The site on the fetuin-A-type cystatin domain of pig alpha-2-HS-glycoprotein posed a problem of mixed chemistry. It joined a strand of acidic residues, a helix face where small alanines lay among polar side chains, and a stretch bearing lysine, tyrosine and proline. An antibody Fv had to cover all three, while compensating for the water it stripped from charged and polar groups.

The target sequence was: KVCPNCPLLAPLNDSRVVHAAESALAAFNAQSNGSYLQLVEISRAQLVPLSASVSVEFAVAVTDCVAKEAYSPTKCNLLVEKQYGFCKGTVTAKVNEEDVAVTCTVFQTQPV

The starting Fv was: VH: QVQLVQSGAEVKKPGASVKVSCKAFGYTFTNYFIHWVRQAPGQGLEWVGWINPNNGNTRYAQKFQGRVTMTRDTSISTAYMELSRLRSDDTAVYYCARERGRNTVPSMLYWGQGTMVTVSS VL: DIQMTQSPSSVSASVGDRVTIACQASQSVSFFLNWYQQRPGKAPQLLIYKASSLLSGVPSRFSGSGSGTDFTLTINSLQPEDFATYYCQQSLHAPYTFGGGTKLEIK

In silico complex, binder last:
């Protein structure tokens, strides 16, 4: 149950959790060749205190911007036919450094 | 320790190209993005673009798109920035810089010493 | 492009003074803002990342605050070595634009 290096569930509105989700998504978008994604909601978060790591799971929505070309993110609109995805991220703090691991999967929509 | 060492100063005529190198020491070169930032004499900092040394992917500021090419040679841990069709307003110190973390939002933790590129007739 | 506006463009202050430098983004950058110090003739050095996180080894007299569009760098008890130009930079979205800089002169 309580172990020194085990994950602990965290409140989803904890600033460390929100910052981790935002950081993971920003890193994903920065490297993406696909659509620019927007954060919808955080669904799960864990803190691992001894490893200085925050793991987050969150839902995203697909926008009408291509991530490589989205020079003004506030001008990116959600698709008329809503399309969603799911991301998992882990942000690990080190002395003056930070490692981010993030994966996102966009759910397929079927053509009509 | 982490160090970025850049090639020496260049003097070029308008219309020429310049290629600046940035050799990395003290860390795994392919793990961290390299950004290029320039600074015209007496002026502020301007972001040019980044390269991911692991796969060679790049992203450039739109004003440089079509004139800048960033490459790397992983066998010698070196990143390159080539700027073509030079104009006098490209005169600047060009810095390479490494991100603070792996696959993270950019903060430029380690900087090269800068390479002065002068474009004059 | 996200435009970053710094103020003031220059400031002159005495050792021991408290100095505040402002940075404003043209659209929200959440907490994705860096502060750099550049001494004459040198490359910039990172001071603060993610708006308020102080890099290890940077003196505690430096602090950053703000989120969204309005950010502040504060130097408490100014020291002679703080003579430099300071830049903010948003890091939410490329191009990762810098503010125009604030030159700090020590009287």
């Amino acid at each position: 149950k309580v172990c020194p290096n085990c994950p602990l569930l965290a409140p989803l509105n904890d600033s460390r959790v929100v910052h981790a989700a935002e950081s993971a998504l920003a890193a994903f978008n920065a490297q993406s060749n696909g659509s620019y994604l927007q954060l919808v909601e955080i669904s799960r978060a864990q803190l691992v205190p001894l490893s200085a790591s925050v793991s987050v799971e969150f839902a995203v929505a697909v926008t009408d911007c291509v991530a490589k070309e989205a020079y003004s993110p506030t001008k990116c609109n959600l698709l008329v036919e809503k399309q969603y995805g799911f991301c998992k991220g882990t942000v690990t703090a080190k002395v003056n450094e930070e490692d981010v691991a993030v994966t996102c999967t966009v759910f397929q929509t079927q053509p009509v | 320790q982490v160090q970025l060492v850049q090639s020496g100063a260049e003097v070029k005529k308008p219309g020429a190209s310049v290629k600046v190198s940035c050799k990395a020491f003290g860390y795994t070169f392919t793990n961290y993005f390299i950004h290029w930032v320039r600074q015209a004499p007496g002026q502020g900092l301007e972001w040019v673009g980044w390269i991911n040394p692991n796969n060679g992917n790049t992203r450039y500021a739109q004003k440089f798109q079509g004139r800048v090419t960033m490459t790397r040679d992983t066998s010698i841990s070196t990143a390159y920035m080539e700027l073509s069709r030079l104009r006098s307003d490209d005169t600047a110190v060009y810095y390479c810089a490494r991100e603070r973390g792996r696959n993270t939002v950019p903060s430029m933790l380690y900087w090269g010493q800068g390479t002065m590129v002068t474009v004059s007739s | 492009d996200i435009q970053m506006t710094q103020s003031p463009s220059s400031v002159s202050a005495s050792v021991g003074d408290r100095v505040t430098i402002a940075c404003q983004a043209s659209q929200s950058v959440s907490f994705f803002l860096n502060w750099y110090q550049q001494r004459p003739g040198k490359a910039p050095q990172l001071l603060i990342y993610k708006a308020s996180s102080l890099l290890s080894g940077v003196p505690s007299r430096f602090s950053g605050s703000g989120s969204g569009t309005d950010f502040t760098l504060t130097i408490n008890s100014l020291q002679p070595e703080d003579f430099a130009t300071y830049y903010c930079q948003q890091s939410l979205h490329a191009p990762y634009t810098f503010g125009g800089g604030t030159k700090l002169e020590i009287k």

Nothing here was measured: the structures were predicted, and every judgment about binding was inferred from them. Antibody residues carry the prefix VH or VL, and residues without one belong to the target. Numbering runs sequentially along each chain and follows no antibody scheme. Each mutant was compared with the parent sequence, meaning the best design up to that point.

The first mutant was VH R59W, in CDR-H2, where the arginine lay against the target's Lys68 and hydrogen-bonded to the backbone of Ala67 and Lys68. The mutation was expected to hurt and was not kept. Tryptophan retained the bond to Lys68 and touched Ala70 as well, but gave up the bond to Ala67. Elsewhere, VL Ile2 and VL Gln27 reached Tyr71, and VL Gln27 let go of the Thr74 backbone. A rigid indole may have served this loop less well than a flexible side chain rich in hydrogen-bond donors.

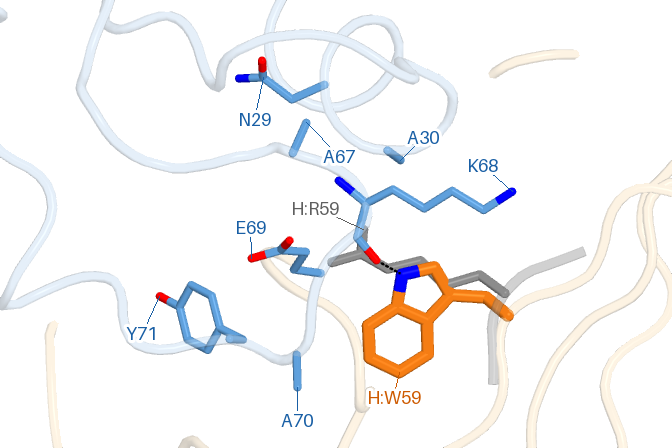
VH R59W is shown with the old side chain in gray, the new one in orange and target residues, including Ala67, Lys68 and Ala70, in blue. Each close-up shows one of several predicted models, with close polar atoms joined by dashes; the description keeps to bonds found in a majority of the models.

VL L55K put a charge in CDR-L2, replacing a leucine that rested on the target's Asn96. By the model, this mutant was slightly less likely to bind, and the parent sequence stood. The lysine found no lasting partner, and the antibody settled into a different pose. Leucine probably made a better surface for Asn96, although the shift in pose made a local cause hard to assign.

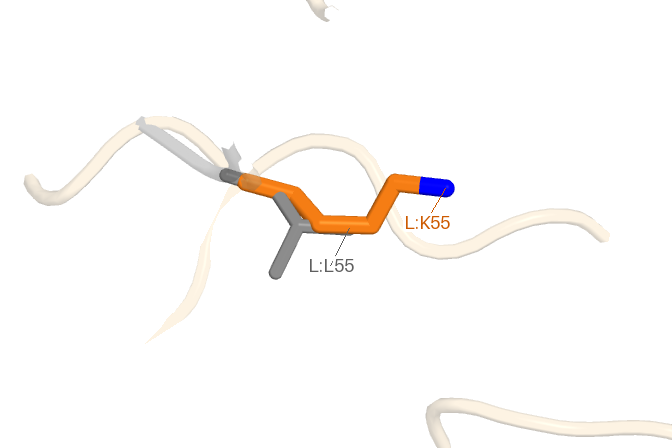
VL L55K is shown with the old binder laid onto the new pose and no target residue near enough to draw.

VH R59I returned to the arginine that bonded to the backbone of Ala67 and Lys68. Isoleucine made binding less likely in the model and was discarded. It still touched Lys68, but its side chain could donate no hydrogen bonds, which plausibly explained the setback. VH Trp50 also gained contact with Ala30, while VH Thr104 parted from Val100.

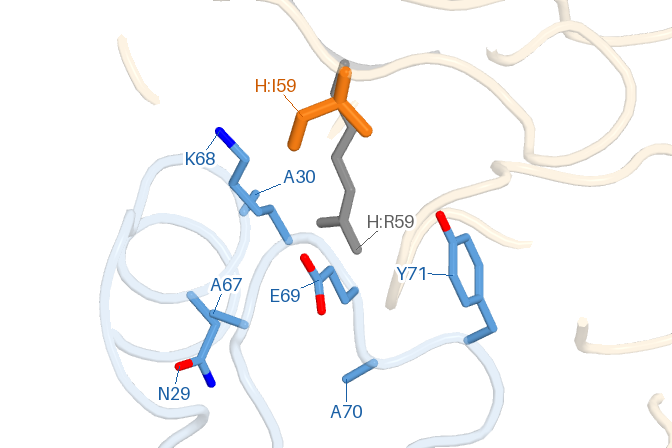
VH R59I is shown near the target's Ala30, Ala67 and Lys68.

In CDR-H3, VH N103V replaced an asparagine that only grazed the target's Ala27, Gln31 and Val100. The mutation was expected to hurt badly, and the asparagine stayed. The model could no longer place the antibody with confidence, so there were no new contacts to interpret. The faint original contacts did not explain so large an effect. Asparagine tolerates backbone angles that β-branched valine resists, so it may have been supporting the shape of the loop.

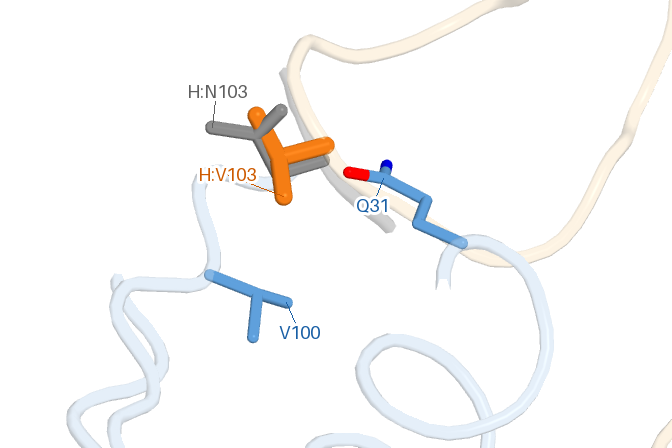
VH N103V is shown with the target's Gln31 and Val100.

VL S30R lengthened a CDR-L1 residue whose hydroxyl had hydrogen-bonded to Glu22 on the target's helix. This mutant was slightly more likely to bind, by the model, and became the parent sequence. The arginine lay along Glu22 and formed a salt bridge with it. Meeting the carboxylate with an opposite charge and some added surface probably accounted for the small gain.

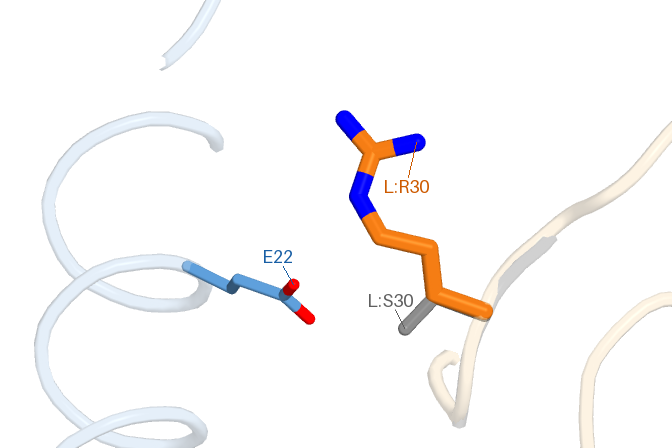
VL S30R is shown beside the target's Glu22.

VH Y32R changed the CDR-H1 tyrosine that leaned on Glu97 of the acidic strand and hydrogen-bonded to it. The exchange was expected to hurt and was not carried forward. Arginine formed salt bridges with Glu97 and Asp99. Around it, VH Asn103 engaged Val100 and VH Arg59 bonded to the Lys68 backbone, but VH Val105 lost Ala26. The new ion pairs may not have repaid the cost of shedding water and losing the ring's fit against Glu97.

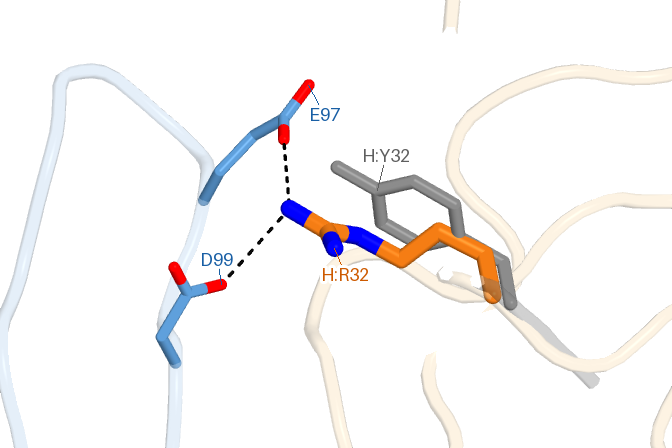
VH Y32R is shown with the target's Glu97 and Asp99.

Back in CDR-L1, VL F31H replaced a phenylalanine that covered the target's His19 and Glu22. The model found binding about as likely as before, and the parent sequence was retained. Histidine touched both residues and added a hydrogen bond to Glu22. Among other shifts, VL Phe32 lost Ala26 and VH Arg100 bonded to the Asn96 backbone. One flat ring seemed able to stand in for another, with no net reward for the added bond.

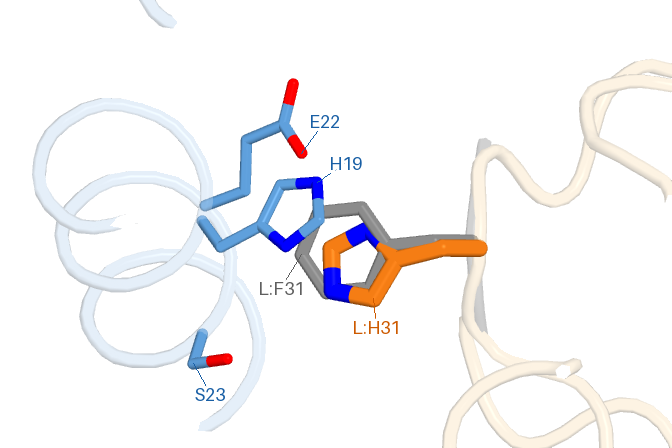
VL F31H is shown against the target's His19, Glu22 and Ser23.

VL F31Q exchanged the same phenylalanine, over His19 and Glu22, for an amide side chain. This mutant was far less likely to bind, by the model, and was dropped. Glutamine touched His19 and hydrogen-bonded to Glu22 but no longer lay against it. VH Tyr32 also slipped off Glu97, while VL Asp1 gained contact with Tyr71. Since histidine had also bonded to Glu22 without harm, the likely difference was the broad, rigid face of an aromatic ring.

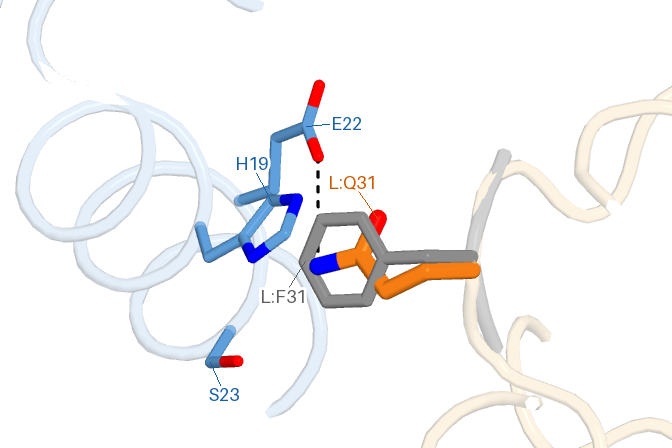
VL F31Q is shown with the target's His19, Glu22 and Ser23.

VH R59M tested a long, unbranched, neutral side chain in CDR-H2. In the current parent sequence, the arginine still rested on Lys68 but directed its hydrogen bond to the backbone of Ala30. Methionine was expected to hurt and was not adopted. It preserved the Lys68 contact without the bond, and new contacts from CDR-H3 to Asn96 and Val100 apparently did not compensate. Length and flexibility seemed insufficient without arginine's polar tip.

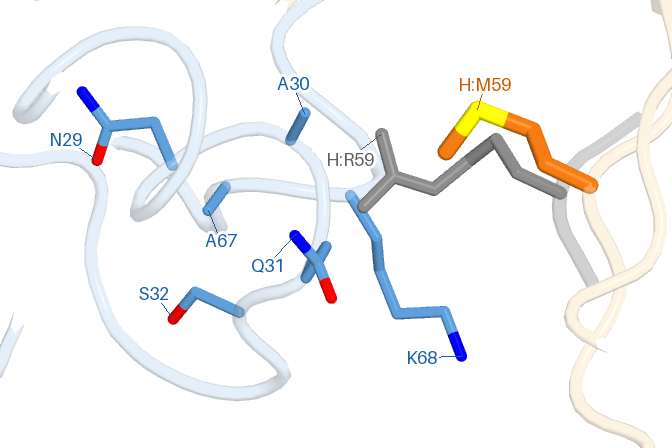
VH R59M is shown among the target's Ala30, Gln31 and Lys68.

VH R59W was then made on the parent sequence containing VL Arg30, removing the arginine that spanned Ala30 and Lys68. Binding again became less likely, by the model, and the arginine remained. Tryptophan bonded to the Lys68 backbone and touched Tyr71, which CDR-L3 also engaged more fully, but the link to Ala30 disappeared. Taken together, the mutants at this position suggested that neither nonpolar bulk nor an indole donor could replace the reach and bonding of a guanidinium group.

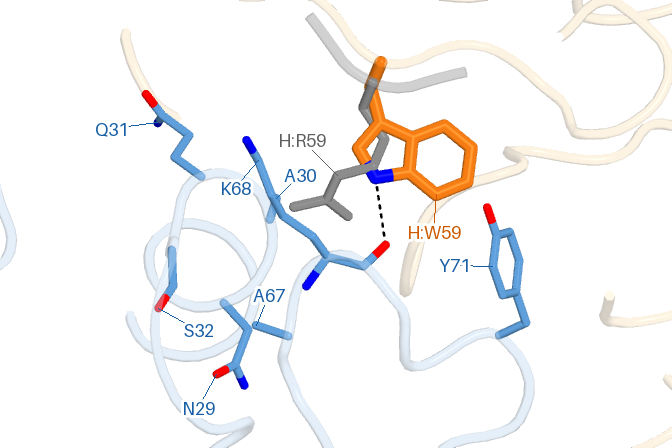
VH R59W is shown with the target's Ala30, Lys68 and Tyr71.

VH V105I added a carbon to the CDR-H3 valine that sat on Ala26 of the target's helix. The mutation was expected to hurt, so valine was kept. Isoleucine touched the same alanine and found no further partner. Meanwhile, VL Lys50 lost its bond to Ser23, VH Arg100 met Glu97, and VH Arg59 came near the like charge of Lys68. The space over Ala26 may have been too shallow to take a larger group without disturbing the fit.

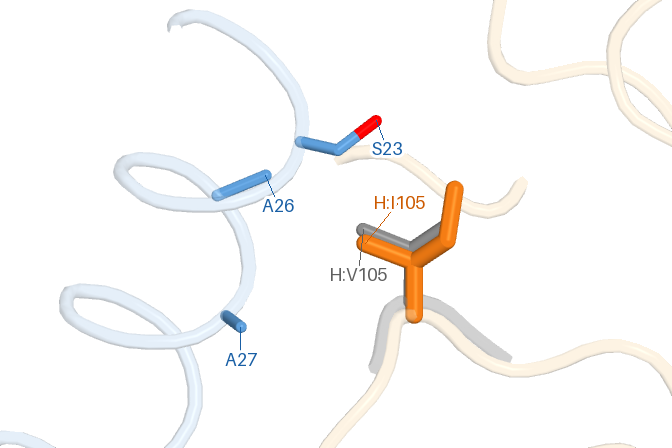
VH V105I is shown by the target's Ser23, Ala26 and Ala27.

In CDR-L3, VL H93V replaced a histidine that nestled among the target's Tyr36, Ala70, Tyr71 and Pro73 and hydrogen-bonded to the Ala70 backbone. This mutation was expected to help, and it joined VL S30R in the parent sequence. Valine touched only Tyr36 and Pro73. A compact nonpolar group probably suited those rings better than a polar imidazole that was costly to bury, even though the histidine had reached more of the target.

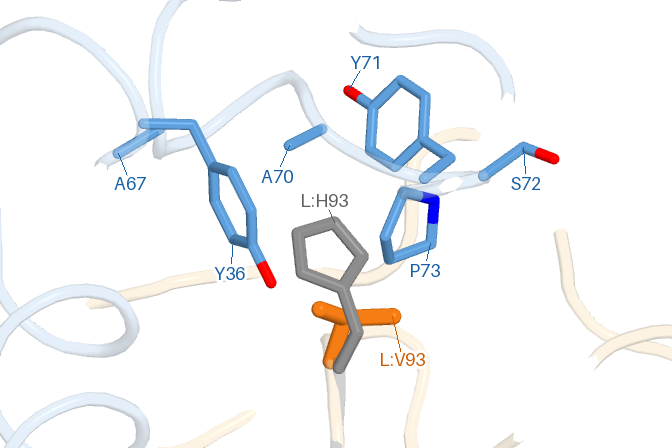
VL H93V is shown among the target's Tyr36, Ala70, Tyr71 and Pro73.

VH R102K altered a CDR-H3 residue that lay against Asp99 and used its own backbone to bond to that residue and to the backbone of Glu98 and Val100. The mutation was expected to make little difference and was set aside. Lysine reproduced all these contacts, though VH Tyr32 no longer leaned on Glu97. The tolerance probably arose because the bonds came from the main chain and both side chains were long and positive.

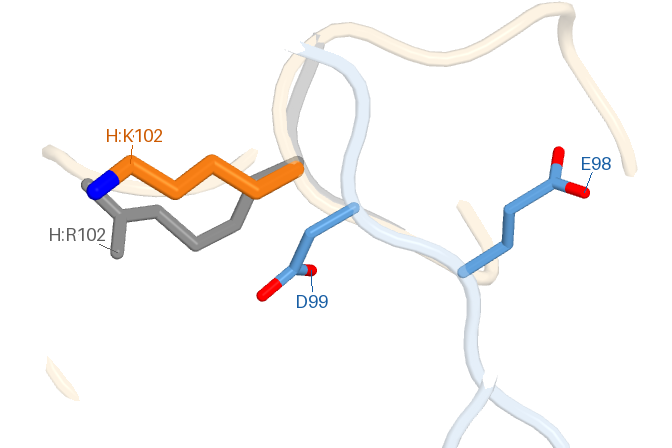
VH R102K is shown with the target's Glu98 and Asp99.

VH E99S removed a charge from CDR-H3, at a glutamate that had no persistent contact with the target. By the model, the mutant was more likely to bind, and it became the parent sequence. Serine made no stable contact either. VH Arg100 came to rest on Glu97 as VH Tyr32 eased off it, VH Arg102 lost its backbone bond to Glu98, and VL Lys50 lost its bond to Ser23. These changes did not explain the gain. Removing a negative charge may have reduced repulsion from the acidic strand, or let the loop settle differently.

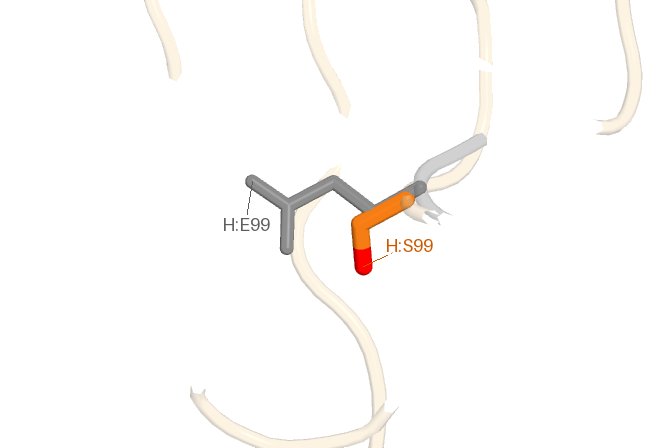
VH E99S is shown with no target residue close enough to draw.

VL S56H enlarged a CDR-L2 serine whose backbone hydrogen-bonded to the target's Asn96. The modelled chance of binding hardly moved, and serine was retained. Histidine kept the bond and added a contact with Val95. The main chain seemed to do the useful work here, and the extra contact was perhaps too exposed to matter.

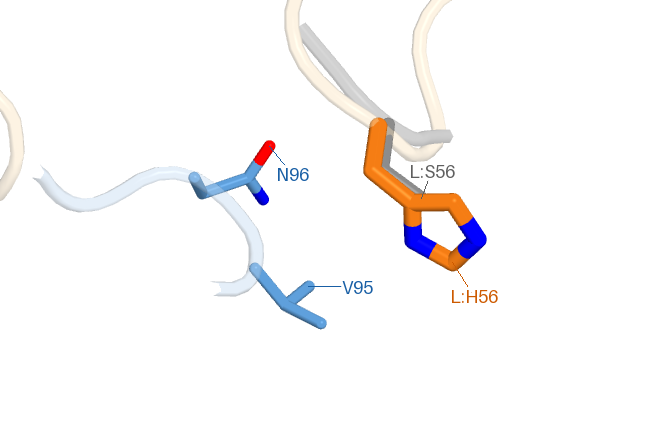
VL S56H is shown beside the target's Val95 and Asn96.

VH L109Y replaced a CDR-H3 leucine that, in this parent sequence, only brushed Asn96 and Glu97. It was expected neither to help nor to hurt appreciably and was not taken up. Tyrosine pressed against Asn96 and hydrogen-bonded to it, while VH Tyr110 gained a bond to Glu97 and VH Tyr32 lost its own. The polar contacts may have been largely redistributed, with little net benefit.

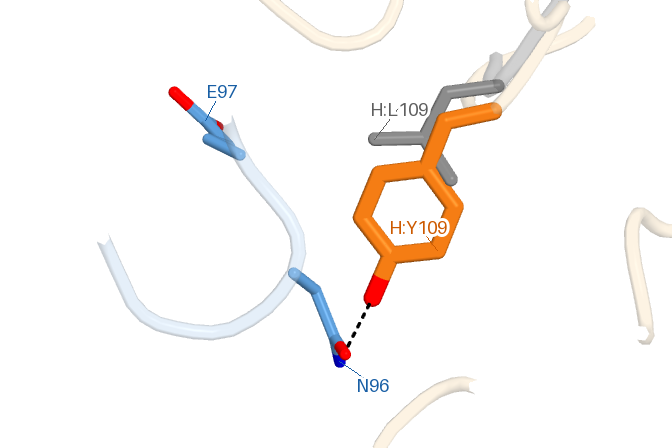
VH L109Y is shown with the target's Asn96 and Glu97.

The best design overall combined VH E99S with VL S30R/H93V. By the model, it was far more likely to bind than the starting Fv, and its interface was predicted with confidence.

Its sequence was: VH: QVQLVQSGAEVKKPGASVKVSCKAFGYTFTNYFIHWVRQAPGQGLEWVGWINPNNGNTRYAQKFQGRVTMTRDTSISTAYMELSRLRSDDTAVYYCARSRGRNTVPSMLYWGQGTMVTVSS VL: DIQMTQSPSSVSASVGDRVTIACQASQSVRFFLNWYQQRPGKAPQLLIYKASSLLSGVPSRFSGSGSGTDFTLTINSLQPEDFATYYCQQSLVAPYTFGGGTKLEIK

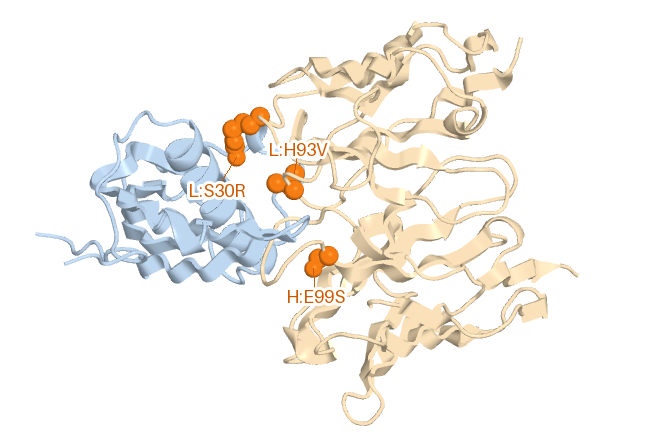
The whole final complex is shown with the target in pale blue, the binder in pale orange and the side chains that differ from the start as orange spheres.

Along the acidic strand, the predictions favored a positive surface supported by backbone pairing. VH Arg98 met Glu97, VH Arg100 and VL Lys50 met Glu98, and VH Arg102, where lysine served about equally, paired with the Val100 backbone. They preferred neutral serine to glutamate at VH 99, tyrosine to arginine at VH 32 and, slightly, leucine to lysine at VL 55, so added positive charge was no general remedy. On the helix, they favored an aromatic ring at VL 31, valine over isoleucine at VH 105 and, modestly, arginine at VL 30 facing Glu22. Elsewhere they favored arginine at VH 59 for bonding to the target's backbone, and a small nonpolar residue at VL 93 against Tyr36 and Pro73.

The mutations expected to hurt most were glutamine in place of the VL 31 ring and valine in place of VH Asn103, and every hydrophobic replacement tried for VH Arg59 was also disfavored. Larger side chains at VL 56 and VH 109 added contacts without a predicted gain. Throughout, the predictions rewarded a side chain's fit to the local shape and charge more reliably than the extent of its contacts.